Biochemist: The target is GrxC, a glutaredoxin-family protein from an uncultured Caudovirales phage.

Target sequence: MKAVVWSKNQCPFCDQAKNLLKLKGIEYEERNVSTNWTKEQLMEAVPTARTVPQIFIDDKLIGGFQELKKYFEKV

Starting nanobody sequence: EVQLQASGGGLVQAGGSLRLSCAASRSLRNIRYSGWYRQAPGKQRELVASINSKDIIKYPDSVKGRFAISRDNAENTVYLQMNSLKPEDTAVYYCNTLVGRVGAFWGQGTQVTVSS

Structural biologist: Every structure and binding outcome here is computed, not measured.

Biochemist: Numbering straight along each chain, the binder's Tyr33 in CDR1 packs against Gln41 and Glu44 on a target helix. Suppose someone swaps in Tyr33→Thr. Is that a predicted upgrade?

Structural biologist: Yes, a large one, and it becomes the working design. Thr33 both touches and hydrogen-bonds to Glu44. The binder's Arg32 gains a salt bridge to Glu44, and its Arg45 hydrogen-bonds to the target backbone at Thr35 and Asn36, while its Tyr37 and Asn52 lose hydrogen bonds. Offering the carboxylate a well-placed donor probably helps.

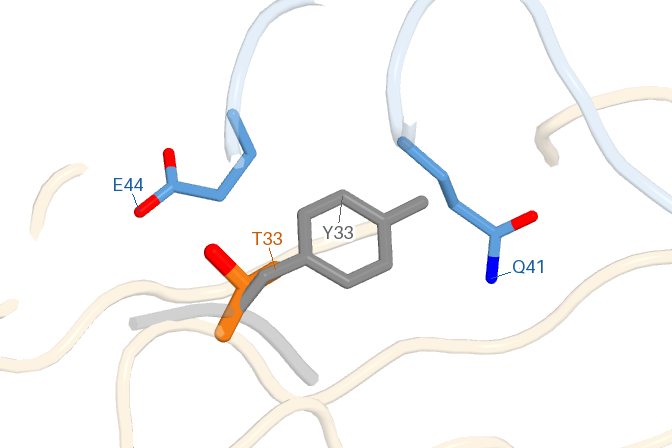
Tyr33→Thr beside target Gln41 and Glu44, with the old side chain gray, the new one orange and target residues blue. Each close-up shows one of several predicted models, with close polar atoms joined by dashes; only those that persist from model to model count as bonds in the text.

Biochemist: Ala104 in CDR3 rests against the target's loop residue Trp37. Can I order Ala104→Asp without worrying about predicted binding?

Structural biologist: No, binding likely drops sharply. No reliable bound arrangement emerges. Pressing a carboxylate against an indole probably costs it water without supplying a charged partner.

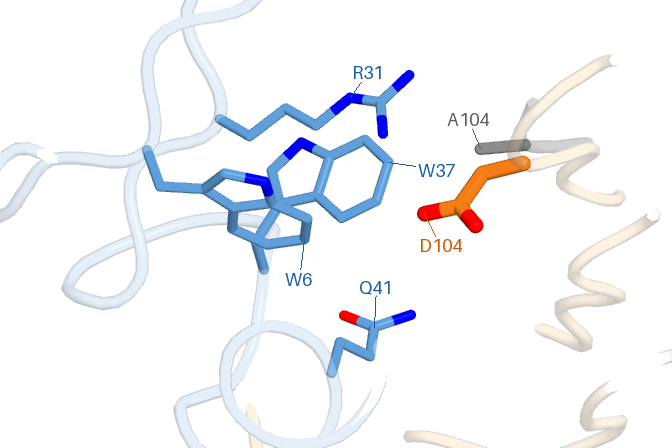
Ala104→Asp overlaid on the earlier pose, with target Trp6, Arg31, Trp37 and Gln41.

Biochemist: Arg32 in CDR1 has that salt bridge and also hydrogen-bonds to the target's Glu44 backbone. Does Arg32→Tyr leave modelled binding better or worse than the working design's?

Structural biologist: Much worse. The complex becomes too uncertain to read contacts from. Tyrosine presumably cannot replace a flexible, positively charged donor beside an acidic residue.

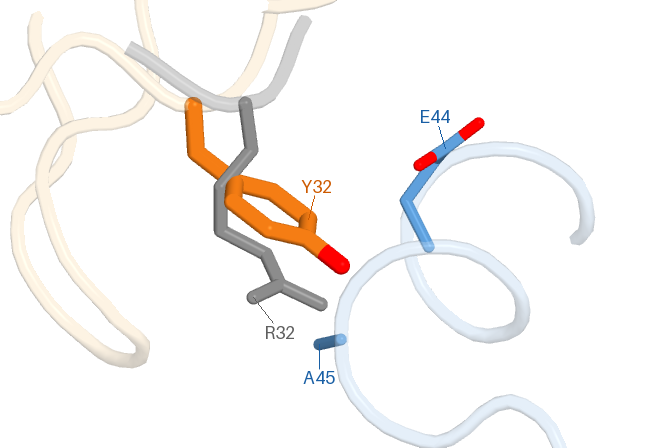
Arg32→Tyr near target Glu44 and Ala45.

Biochemist: Asn96 in CDR3 hydrogen-bonds to the target's Gln41. What's the predicted verdict on Asn96→Thr?

Structural biologist: Unfavorable: much weaker binding, with no dependable placement on the target. Threonine can hydrogen-bond too, but its short, branched side chain may not reach where the amide does.

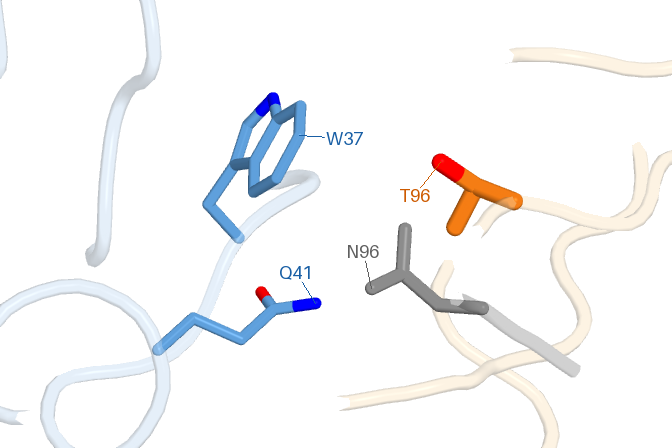
Asn96→Thr near target Trp37 and Gln41.

Biochemist: Leu98 in CDR3 lies against the target's Gln41 and Glu44. Does Leu98→His compromise modelled recognition?

Structural biologist: Yes, severely, and the docking becomes uncertain. Leucine may cover the nonpolar stems of those side chains in a way that a flat, polar ring cannot.

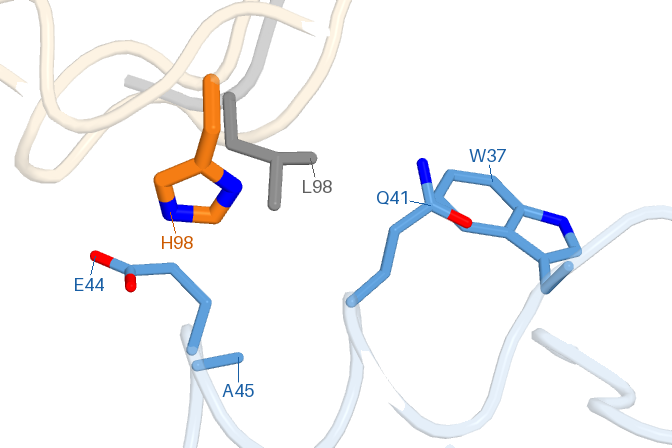
Leu98→His overlaid on the earlier pose, with target Trp37, Gln41, Glu44 and Ala45.

Biochemist: Back to the binder's Arg32, which holds the target's Glu44 by backbone and side chain. What is the expected impact of Arg32→Asn?

Structural biologist: Predicted binding strength falls steeply. Asn32 only grazes Glu44. It is polar, but apparently too short to keep the backbone bond, and it has no charge for a salt bridge.

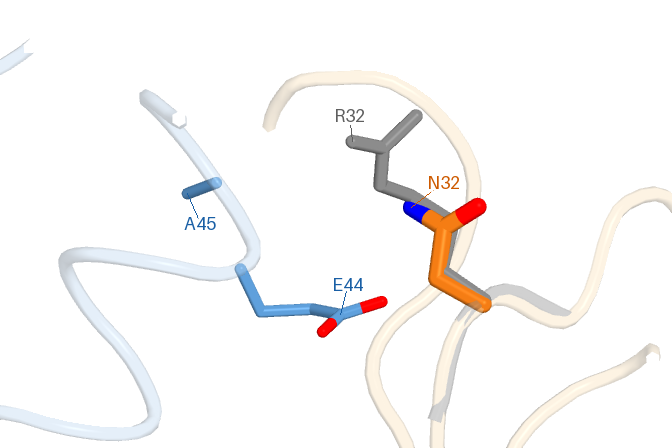
Arg32→Asn near target Glu44 and Ala45.

Biochemist: Suppose we try Ala104→Gly, where the binder's methyl group meets the target's Trp37. Would that be a computed upgrade?

Structural biologist: No, a large downgrade. Gly104 makes only faint contact with the target's Arg31 and Trp37. The methyl probably fills a small space against the indole, and glycine may also loosen the loop.

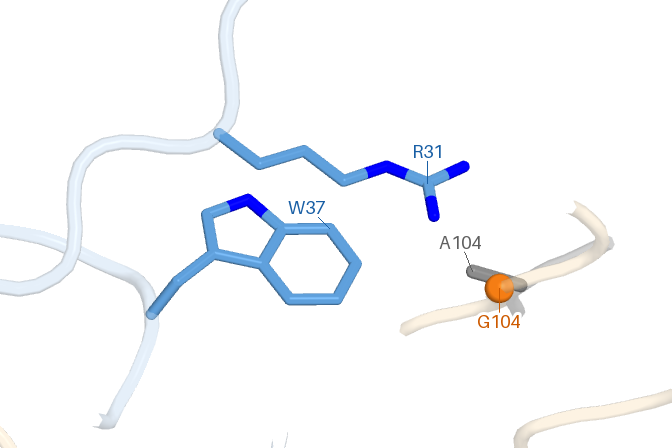
Ala104→Gly near target Arg31 and Trp37.

Biochemist: Can I order Arg32→His, replacing the binder's salt bridge and backbone bond partner for target Glu44, and expect to keep binding?

Structural biologist: No, binding is predicted to drop a long way. His32 leans on Glu44 but makes neither bond. The binder's Lys58 picks up a salt bridge to Glu44, while its Leu98 loses contact there. A charge pair elsewhere seemingly cannot make up for arginine's hold.

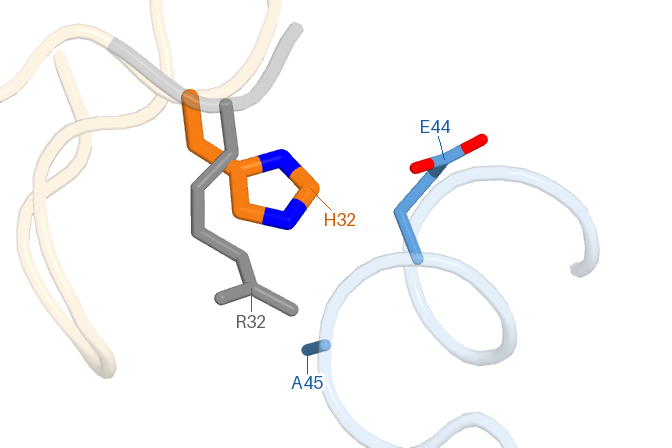
Arg32→His near target Glu44 and Ala45.

Biochemist: The binder's Thr33 touches and hydrogen-bonds to the target's Glu44. Does Thr33→His leave predicted binding better or worse?

Structural biologist: Plainly better, so this is now the working design. His33 still lies against Glu44 but hydrogen-bonds to Glu40, a helical turn away. The binder's Tyr37 and Ser50 also bond to Glu40, while its Arg32 loses the salt bridge and its Arg45 loses the bonds to the target backbone. Gathering donors around Glu40 appears to outweigh those losses.

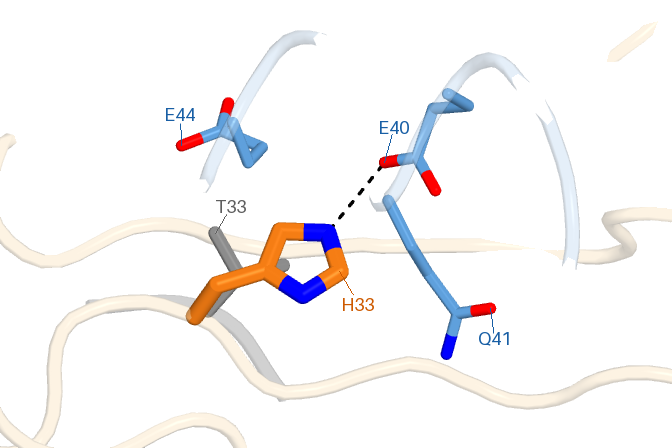
Thr33→His beside target Glu40, Gln41 and Glu44.

Biochemist: Val102 in CDR3 nestles against the target's Val4, Phe56 and Asp59, and its backbone hydrogen-bonds to the target's Arg31. What's the computed verdict on Val102→Trp?

Structural biologist: Unfavorable: far weaker binding, and no convincing complex. This largely nonpolar patch, formed mostly by strands, probably has room for valine but not an indole.

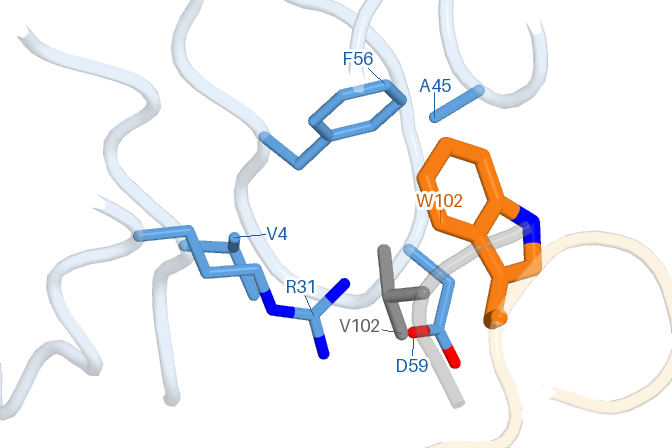
Val102→Trp near target Val4, Arg31, Ala45, Phe56 and Asp59.

Biochemist: Ser50 in CDR2 is one of the donors to the target's Glu40. Does Ser50→Ala compromise predicted recognition?

Structural biologist: No, it is essentially unaffected, and the working design keeps serine. Ala50 has no consistent contact with the target. The hydroxyl seems dispensable, perhaps because the binder's His33 and Tyr37 can satisfy Glu40.

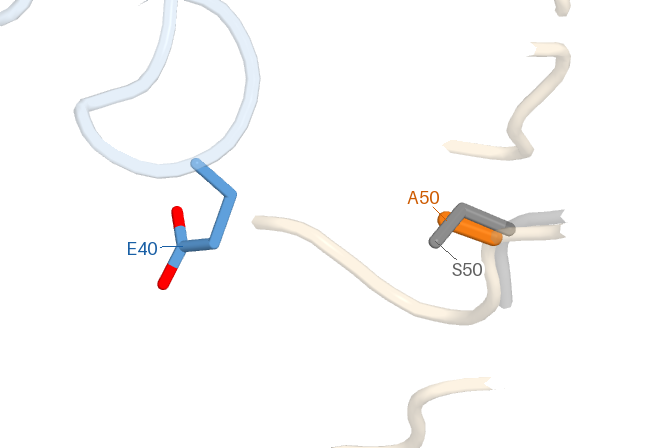
Ser50→Ala near target Glu40.

Biochemist: The binder's Asn96 still hydrogen-bonds to the target's Gln41. What impact is expected from Asn96→Phe?

Structural biologist: Modelled binding strength decreases greatly, and the nanobody finds no clear seat. Phenylalanine adds bulk and cannot make that bond. Together with the threonine result, this suggests that the amide's particular geometry matters.

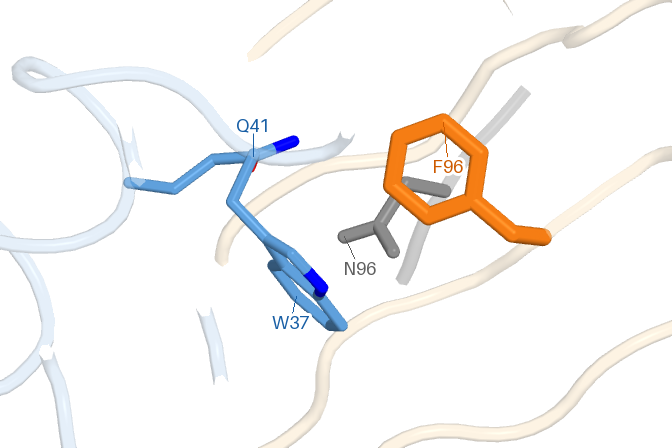
Asn96→Phe near target Trp37 and Gln41.

Biochemist: Suppose the binder takes Ser50→Val at its hydrogen bond to target Glu40. Is that a predicted upgrade?

Structural biologist: No, a major downgrade, with no trustworthy pose. Since alanine is tolerated, the missing hydroxyl is unlikely to explain it. Valine's branch may crowd Glu40 or the binder residues around it.

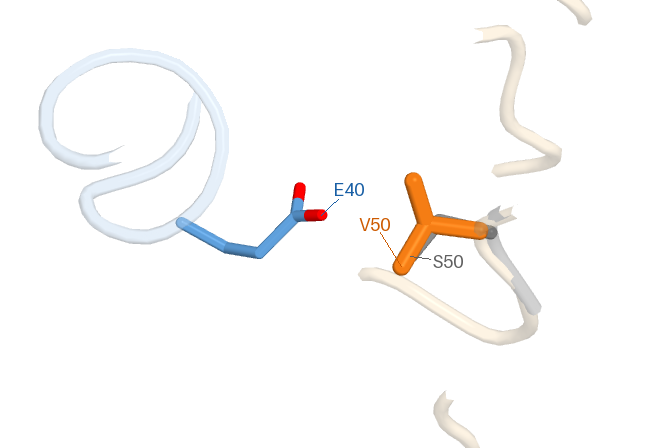
Ser50→Val overlaid on the earlier pose, with target Glu40.

Biochemist: The binder's Arg32 now bonds just to the backbone of the target's Glu44. Can I order Arg32→Gln without an expected loss of binding?

Structural biologist: No, binding likely drops heavily, and the bound position is unresolved. With no salt bridge here to lose, I infer that arginine's reach to the backbone, and perhaps its charge near an acidic helix, matters in its own right.

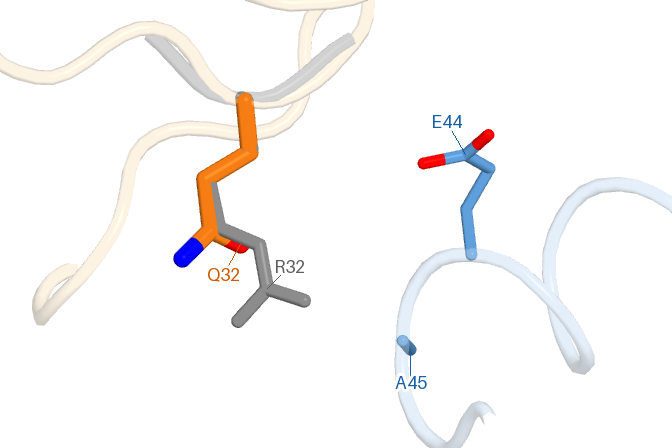
Arg32→Gln overlaid on the earlier pose, with target Glu44 and Ala45.

Biochemist: Arg101 in CDR3 just brushes the target's Phe56, Asp59 and Lys60. Does Arg101→Lys leave modelled binding better or worse?

Structural biologist: Neither; it looks about equal, so arginine stays. Lys101 skims Phe56 and Asp59. Either flexible, positive side chain seems to suit this edge of the interface.

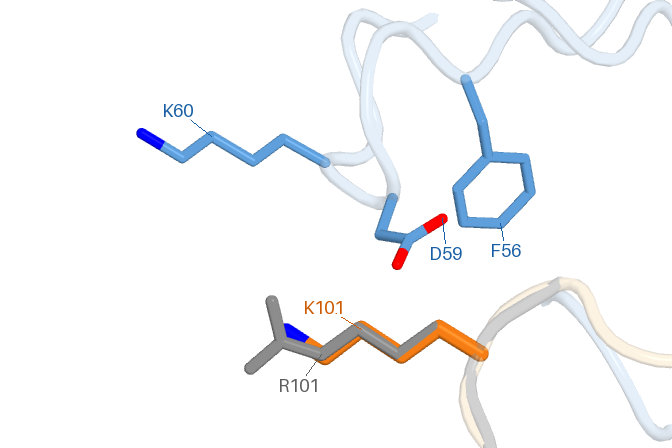
Arg101→Lys near target Phe56, Asp59 and Lys60.

Biochemist: What's the predicted verdict on Arg101→Trp, at that same light contact with the target's Phe56, Asp59 and Lys60?

Structural biologist: Unfavorable: much weaker binding. Trp101 only glances off the target's Ala45, Phe56 and Asp59. Such slight contacts don't explain the drop, though lost charge near Asp59 or an altered loop shape could contribute.

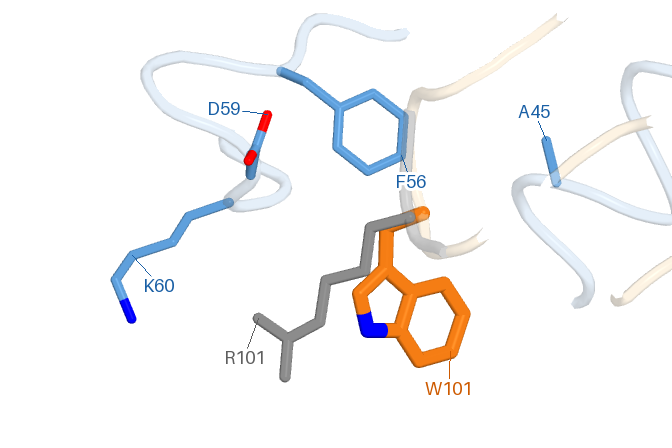
Arg101→Trp near target Ala45, Phe56, Asp59 and Lys60.

Biochemist: The binder's Ala104 still sits against the target's Trp37. Does Ala104→Ser compromise computed recognition?

Structural biologist: Yes, badly, leaving no well-defined complex. Even a small hydroxyl seems unwelcome. Considering aspartate and glycine too, this spot appears to want a small, nonpolar side chain.

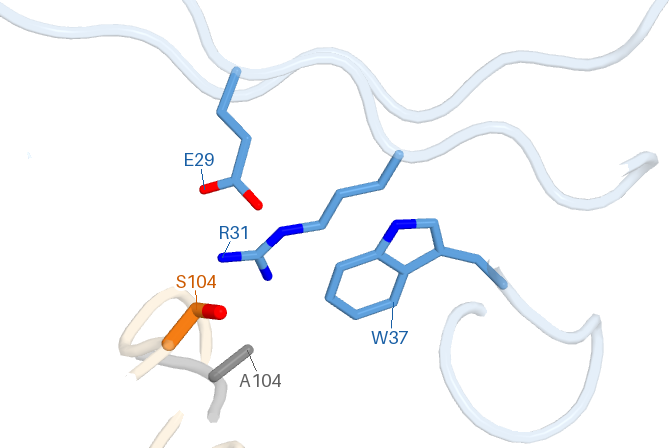
Ala104→Ser near target Glu29, Arg31 and Trp37.

Biochemist: Which design comes out best overall?

Structural biologist: The one carrying Tyr33→His, reached by way of threonine, with nothing else changed. It is predicted to bind far better than the starting nanobody, and its interface is modelled with confidence.

Final sequence: EVQLQASGGGLVQAGGSLRLSCAASRSLRNIRHSGWYRQAPGKQRELVASINSKDIIKYPDSVKGRFAISRDNAENTVYLQMNSLKPEDTAVYYCNTLVGRVGAFWGQGTQVTVSS

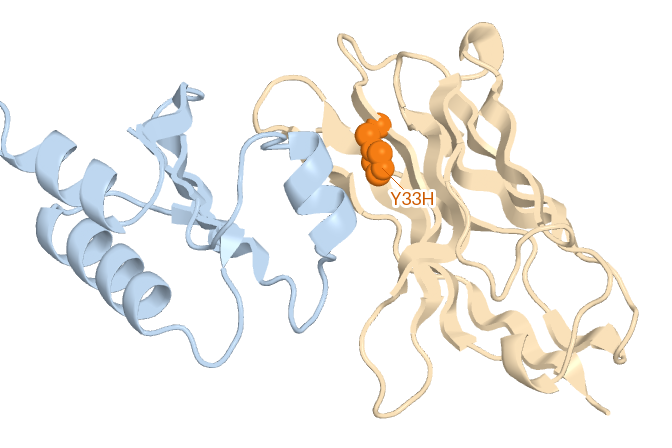
The final complex, with the target pale blue, the binder pale orange and the side chain that differs from the start as orange spheres.

Biochemist: So what does this target want from a binder?

Structural biologist: The predictions favor hydrogen-bond donors along the helix bearing Glu40, Gln41 and Glu44. On the binder, that means histidine at 33 joining Tyr37 at Glu40, a long arginine at 32 reaching the Glu44 backbone, and asparagine at 96 meeting Gln41.

They also favor closely fitted nonpolar contacts: the binder's Ala104 and Trp106 against the target's Trp37, and its Val102 against the target's Val4 and Phe56. Leucine is preferred to histidine at binder position 98, although that comparison comes from the Thr33 design. There is some freedom at 50, which takes serine or alanine, and at 101, which takes arginine or lysine.

The predictions argue against replacing Arg32 or Asn96, putting a branched side chain at 50, adding tryptophan at 101 or 102, and either removing the methyl at 104 or making that position polar.